# Reviewing a minibinder interface with plasmid maintenance system killer protein

The target is the bacterial plasmid maintenance system killer protein.

Target sequence: MQITYEDDSVRELFEDLCQVQMPKGLMKKQIDPELTRAVKKRYDQLRAADNFYIFQATGLGKPHSLTGMEGCYGVHVTANWRLVVKPIANDTLPETLKNCDTVQIKGVVDYHGKGAKNNWIIP

Starting minibinder: GDEEEKEVLKKYAKVFEKAKIDPKSLKKYGKEVLEFIRKLGESEQYPNLSPEDLALFVKQFIKMLKASEQ

Co-folded model of the target and the binder:
Amino acid sequence: MQITYEDDSVRELFEDLCQVQMPKGLMKKQIDPELTRAVKKRYDQLRAADNFYIFQATGLGKPHSLTGMEGCYGVHVTANWRLVVKPIANDTLPETLKNCDTVQIKGVVDYHGKGAKNNWIIP
Amino acid sequence: GDEEEKEVLKKYAKVFEKAKIDPKSLKKYGKEVLEFIRKLGESEQYPNLSPEDLALFVKQFIKMLKASEQ
């Protein structure tokens, strides 16, 4: 799929984290290399999938709807960490997602559930 | 095991060939493909897939695994 970002800030932080382009050292925290590799792995899988319906069907990263974030999905990377994505589509019905070839990266979060303190490292 | 893997691959061999799934990749990821097919068969979201649709799903699954090994 084509990858887009919520905004330029998210793009720069994500590309720095995953070394998709030349690193700029934008991340304020030292990030565990295993987290970086796991996020990069999901990024590469998203890029390889033809559409979001197929991406979900593979079960890789156990994509799941996020309560309180309409149209957004959490993808497991490691431990409680999630890559948060939004398929660029008018809705999340199967027929719509079969034609969805673009996914927006919203961020990377240490997720502890609805109503808990969740720690975003991107944005 | 290996015998279950061989039975699944034999069952779908013609459809996988028609879908142009790379035989080397299918052998390399045979265990992962078997588990993927099993999970799809147990899924409430993807009931009654045709053999042709299953082959397309397997092709995409292998593509995604290969892409993430780099």

All structures and binding effects described here, however plausible, are computed predictions and have not been measured.

## Binder helices 2 and 3 against target Q45, T58 and L60

Round 1 makes two changes to the starting binder, F36→V and S68→Y, and the pair is computed to be strongly unfavorable. In the starting design, which is the first template, F36 on helix 2 rests against target A57 and T58. S68 on helix 3 touches target K41 and Q45 and hydrogen-bonds to Q45. The variant cannot be placed reliably on the target, so its contacts are unknown, and neither change can be singled out.

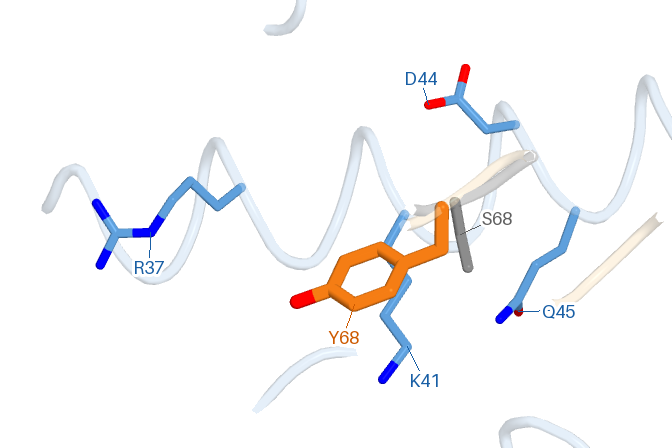
S68→Y beside target R37, K41, D44 and Q45, with the old side chain in gray, the new one in orange and target residues in blue. These views use one predicted model apiece and draw its polar contacts as dashes; the text counts only contacts that most of the models share.

In round 2, S68→L alone is also computed to be strongly unfavorable. Leucine still touches target Q45 but has no hydroxyl for the hydrogen bond, and the K41 contact disappears. Binder F61 and L65 also lose target L60, and binder K63 loses its hydrogen bond to the target A48 backbone. The larger side chain may unsettle the seating of helix 3.

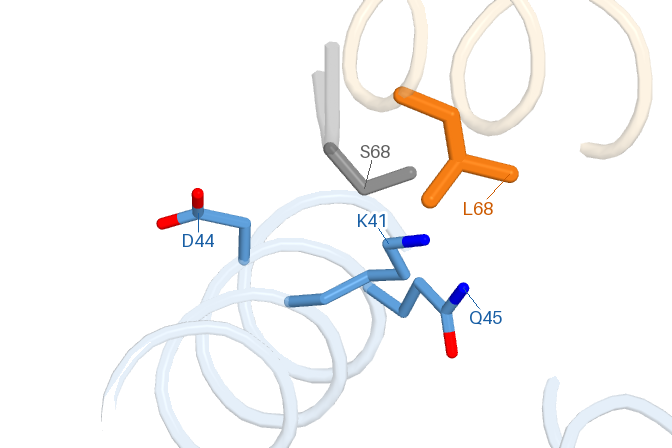
S68→L with target K41, D44 and Q45.

Round 3 combines F61→Q with M64→V, and the result is computed to be highly unfavorable. The template's F61 covers target T58 and L60, while its M64 reaches among target Q45, A48, A49, F55, T58 and L60. No dependable model of the new complex emerges. Losing an aromatic ring and shortening a long side chain could both leave this patch poorly filled.

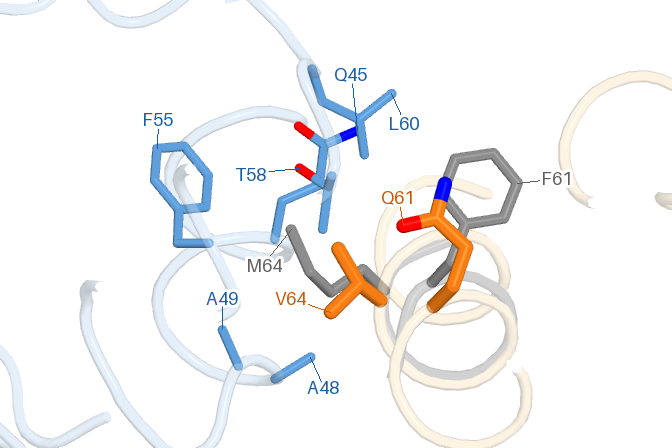
F61→Q and M64→V among target Q45, A48, A49, F55, T58 and L60.

Round 4 combines F36→L with M64→Q, and the result is computed to be favorable. Binder L36 keeps target T58 but gives up A57. Binder Q64 retains target Q45, A48, A49 and L60, loses F55, and now hydrogen-bonds to T58. Glutamine has about the reach of methionine with a polar tip, which plausibly suits the threonine hydroxyl, although the round does not separate the two changes. Both pass into the template.

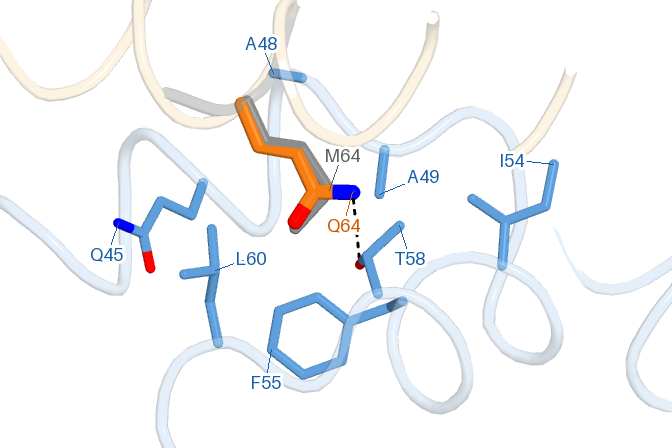
M64→Q surrounded by target Q45, A48, A49, F55, T58 and L60.

## Binder helix 3 beside target D50

The changes in round 5, Q60→F and Q64→V, are computed to be strongly unfavorable together. In the template, binder Q60 lies against target D50 and I54 and hydrogen-bonds to both the side chain and the backbone of D50. Neither replacement side chain can form hydrogen bonds. That is a possible cause, but the predicted placement is too uncertain to confirm it.

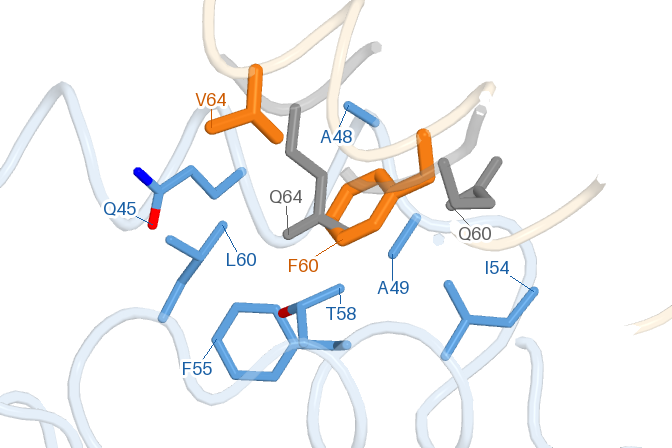
Q60→F and Q64→V near target Q45, A48, A49, I54, T58 and L60.

Round 6 tests Q60→M by itself, which is computed to be unfavorable by a wide margin. Methionine stays against target D50 and I54 and adds a contact with A49, but the hydrogen bonds to D50 are gone. Since the packing survives, the amide's polar interactions with this target loop appear to be what matters.

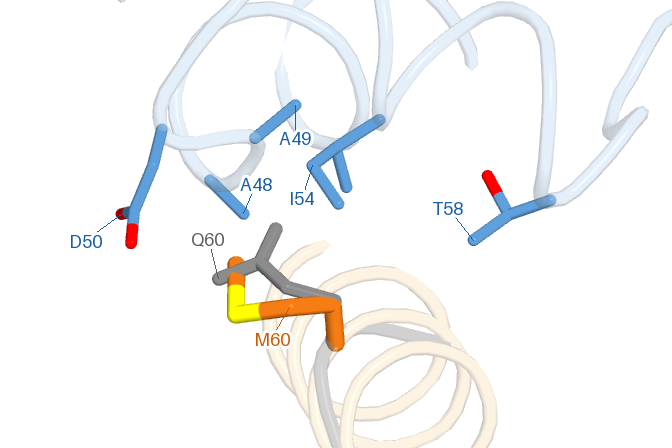
Q60→M next to target A48, A49, D50, I54 and T58.

## The target surface from D50 to T58

With L36→N and Y46→D, round 7 is computed to be highly unfavorable. Binder N36 trades packing against target T58 for a hydrogen bond to its backbone, and binder Q64 gains packing with that same threonine. In the binder's loop, however, D46 makes no lasting contact, whereas tyrosine lies against target Y53 and A57. Loss of the ring is a plausible cause, though the asparagine may contribute.

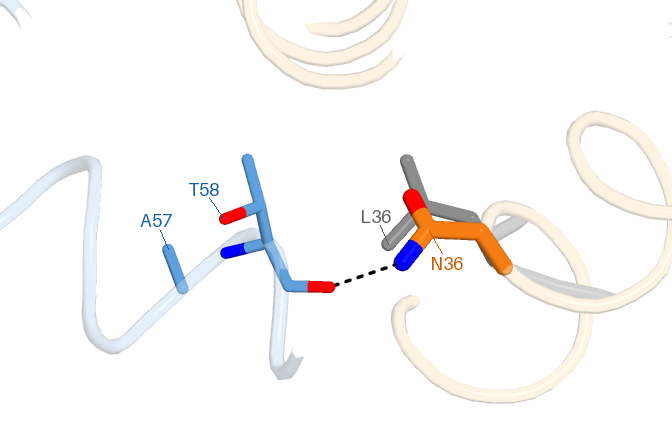
L36→N with target A57 and T58.

Round 8 introduces L36→Y, which is computed to be about neutral. Tyrosine touches target A57 and T58 and hydrogen-bonds to the A57 backbone, while binder Q64 again settles against target T58. The added contacts bring no clear predicted benefit, and they do not reveal why. The template keeps L36.

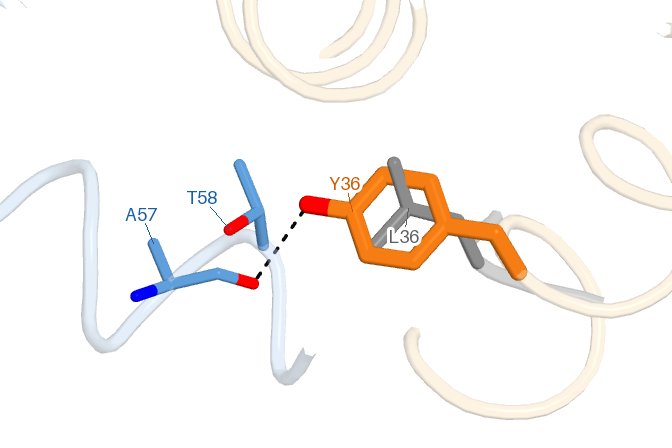
L36→Y with target A57 and T58.

In round 9, F57→R on binder helix 3 is computed to be unfavorable. The template's phenylalanine lies against target Y53 and A57. Arginine keeps the A57 contact and replaces packing against Y53 with a hydrogen bond, and binder Q64 gains packing with target T58. A flexible, charged side chain seems a poorer match than a ring for this largely nonpolar surface.

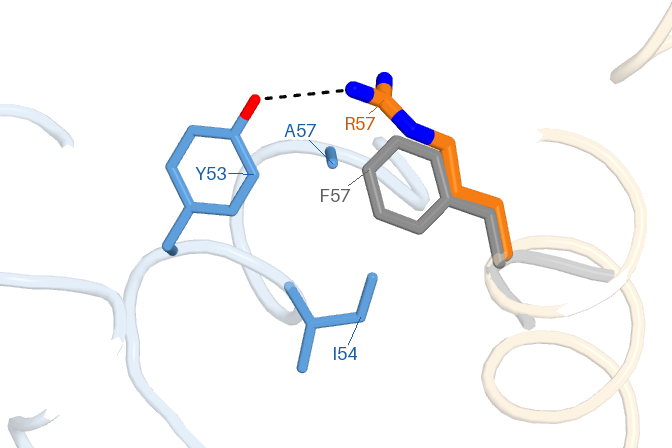
F57→R facing target Y53, I54 and A57.

Round 10 pairs E32→F with Q60→D and is computed to be strongly unfavorable. Binder E32, on helix 2, has no persistent target contact in the template, and the variant yields no trustworthy bound arrangement. Aspartate is shorter than glutamine and would put a negative charge near target D50. Repulsion is a reasonable guess, but an effect of F32 cannot be excluded.

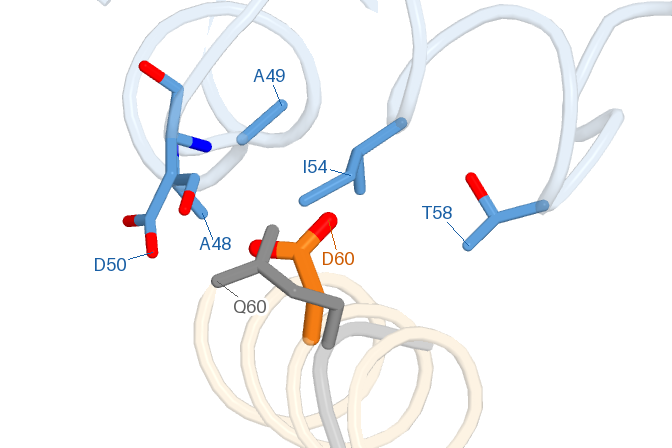
Q60→D, laid onto the earlier design's pose, near target A48, A49, D50, I54 and T58.

The single change of round 11, Y46→F, is computed to be favorable. Without its hydroxyl, the ring keeps target Y53 and A57 and also reaches Q56, perhaps because it can sit more snugly against the target helix. Binder Q64 adds packing with target T58 as well, but that also occurs in rounds with no improvement. F46 joins L36 and Q64 in the template.

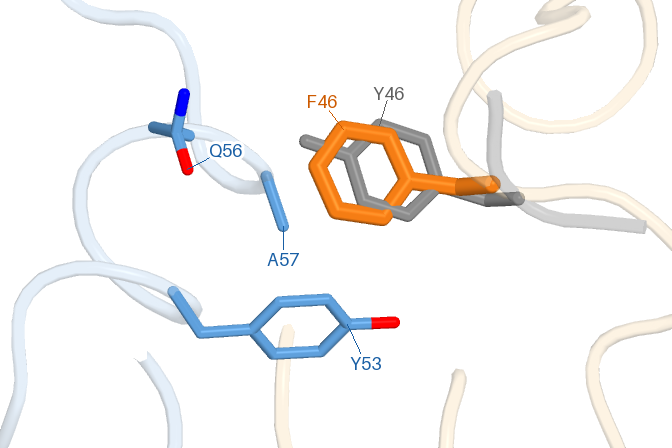
Y46→F against target Y53, Q56 and A57.

## The target patch around binder position 64

Round 12 brings F57→L and Q64→N, a combination computed to be highly unfavorable. In the template, binder F57 touches target Y53, I54 and A57, and binder Q64 hydrogen-bonds to target T58. Both replacements keep the general chemistry but are smaller, so insufficient reach may be the problem. With no reliable model of the complex, that remains conjecture.

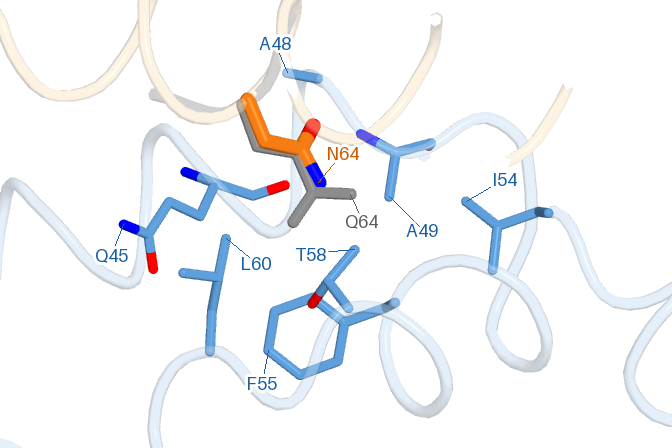
Q64→N among target Q45, A48, A49, F55, T58 and L60.

In round 13, Q64→W is computed to be strongly unfavorable. Glutamine fits among target Q45, A48, A49, T58 and L60, whereas the tryptophan variant has no well-defined placement. The rigid indole is probably too bulky for this space and is unlikely to reproduce the amide's hydrogen bond.

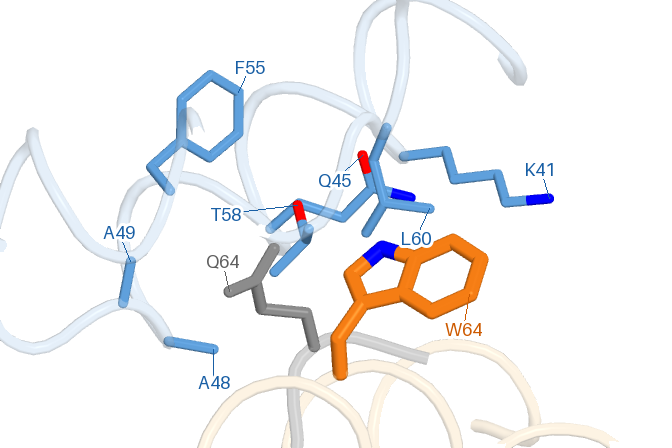
Q64→W with target K41, Q45, A48, A49, F55, T58 and L60.

## The binder loop and the end of helix 3

Round 14 makes the change F46→L, which is computed to be unfavorable. Leucine only grazes target Y53 and loses Q56 and A57, and binder Q64 no longer packs against target T58. Hydrophobicity alone seems insufficient here without the breadth of a ring.

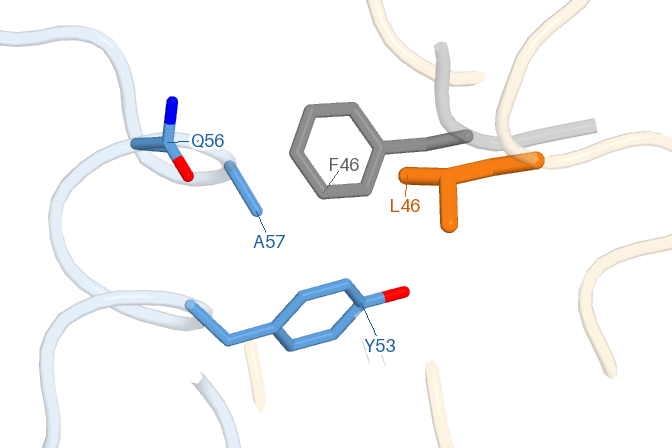
F46→L beside target Y53, Q56 and A57.

Applied to the current template in round 15, S68→L is again computed to be strongly unfavorable. This time leucine touches both target K41 and Q45. Binder L40 gains a contact with target A57, while binder Q64 loses target A49. The loss shared with round 2 is the hydrogen bond to Q45, which suggests that serine's hydroxyl, its small size or both are important.

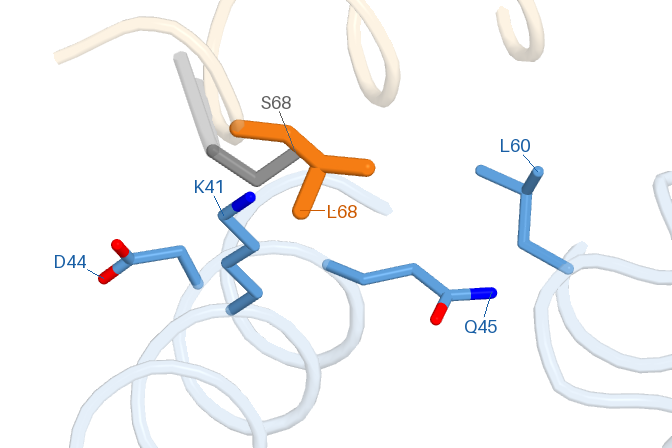
S68→L near target K41, D44, Q45 and L60.

For round 16 the change is F46→Q, computed to be unfavorable by a large margin. Glutamine hydrogen-bonds to target Y53 but gives up the ring's packing against Y53, Q56 and A57, and binder Q64 loses its packing with target T58. As at binder position 57, a hydrogen bond to Y53 appears to be a poor substitute for aromatic contact.

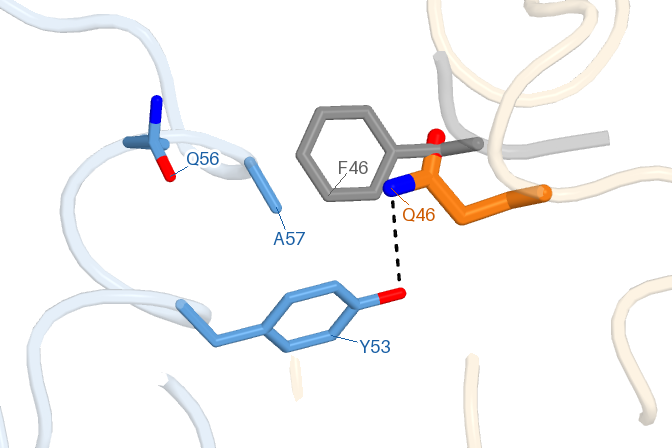
F46→Q beside target Y53, Q56 and A57.

## The interface as a whole

The best design overall is the template from round 11, carrying F36→L, Y46→F and M64→Q. It is computed to be favorable relative to the start, and its interface is predicted with confidence.

Final minibinder: GDEEEKEVLKKYAKVFEKAKIDPKSLKKYGKEVLELIRKLGESEQFPNLSPEDLALFVKQFIKQLKASEQ

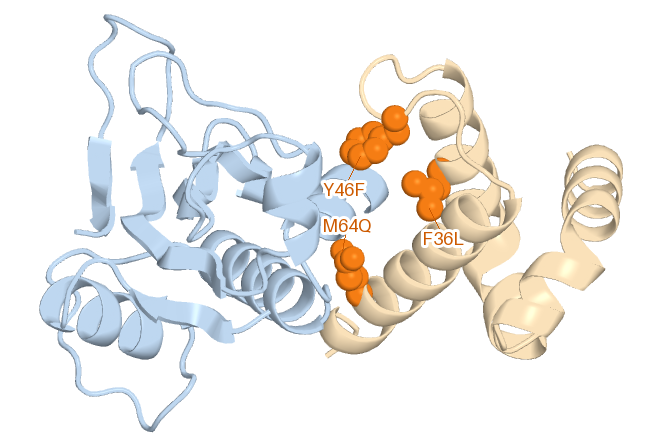
The whole final complex, with the target in pale blue, the binder in pale orange and the side chains that differ from the start as orange spheres.

The predictions favor well-sized polar side chains along binder helix 3: glutamine at 60 for target D50, glutamine at 64 for target T58, and serine at 68 for target Q45. The benefit of Q64 is seen only together with L36. They also favor phenylalanine at binder positions 46 and 57, against target Y53 and A57, while position 36 accepts leucine or tyrosine about equally.

In the final model, binder L56 touches target I54, binder F61 and L65 cover target L60, and binder K63 forms a salt bridge with target D50 and a hydrogen bond to the A48 backbone. None of these is changed alone, so their individual importance is unknown.

The predictions argue against leucine or polar replacements for the ring at binder position 46, arginine at 57, methionine at 60, tryptophan at 64 and leucine at 68. Shorter side chains at 64 and aspartate at 60 also fare badly, though only in paired changes. Overall, they favor keeping aromatic rings against target Y53 and hydrogen-bonding partners within reach of target Q45, D50 and T58.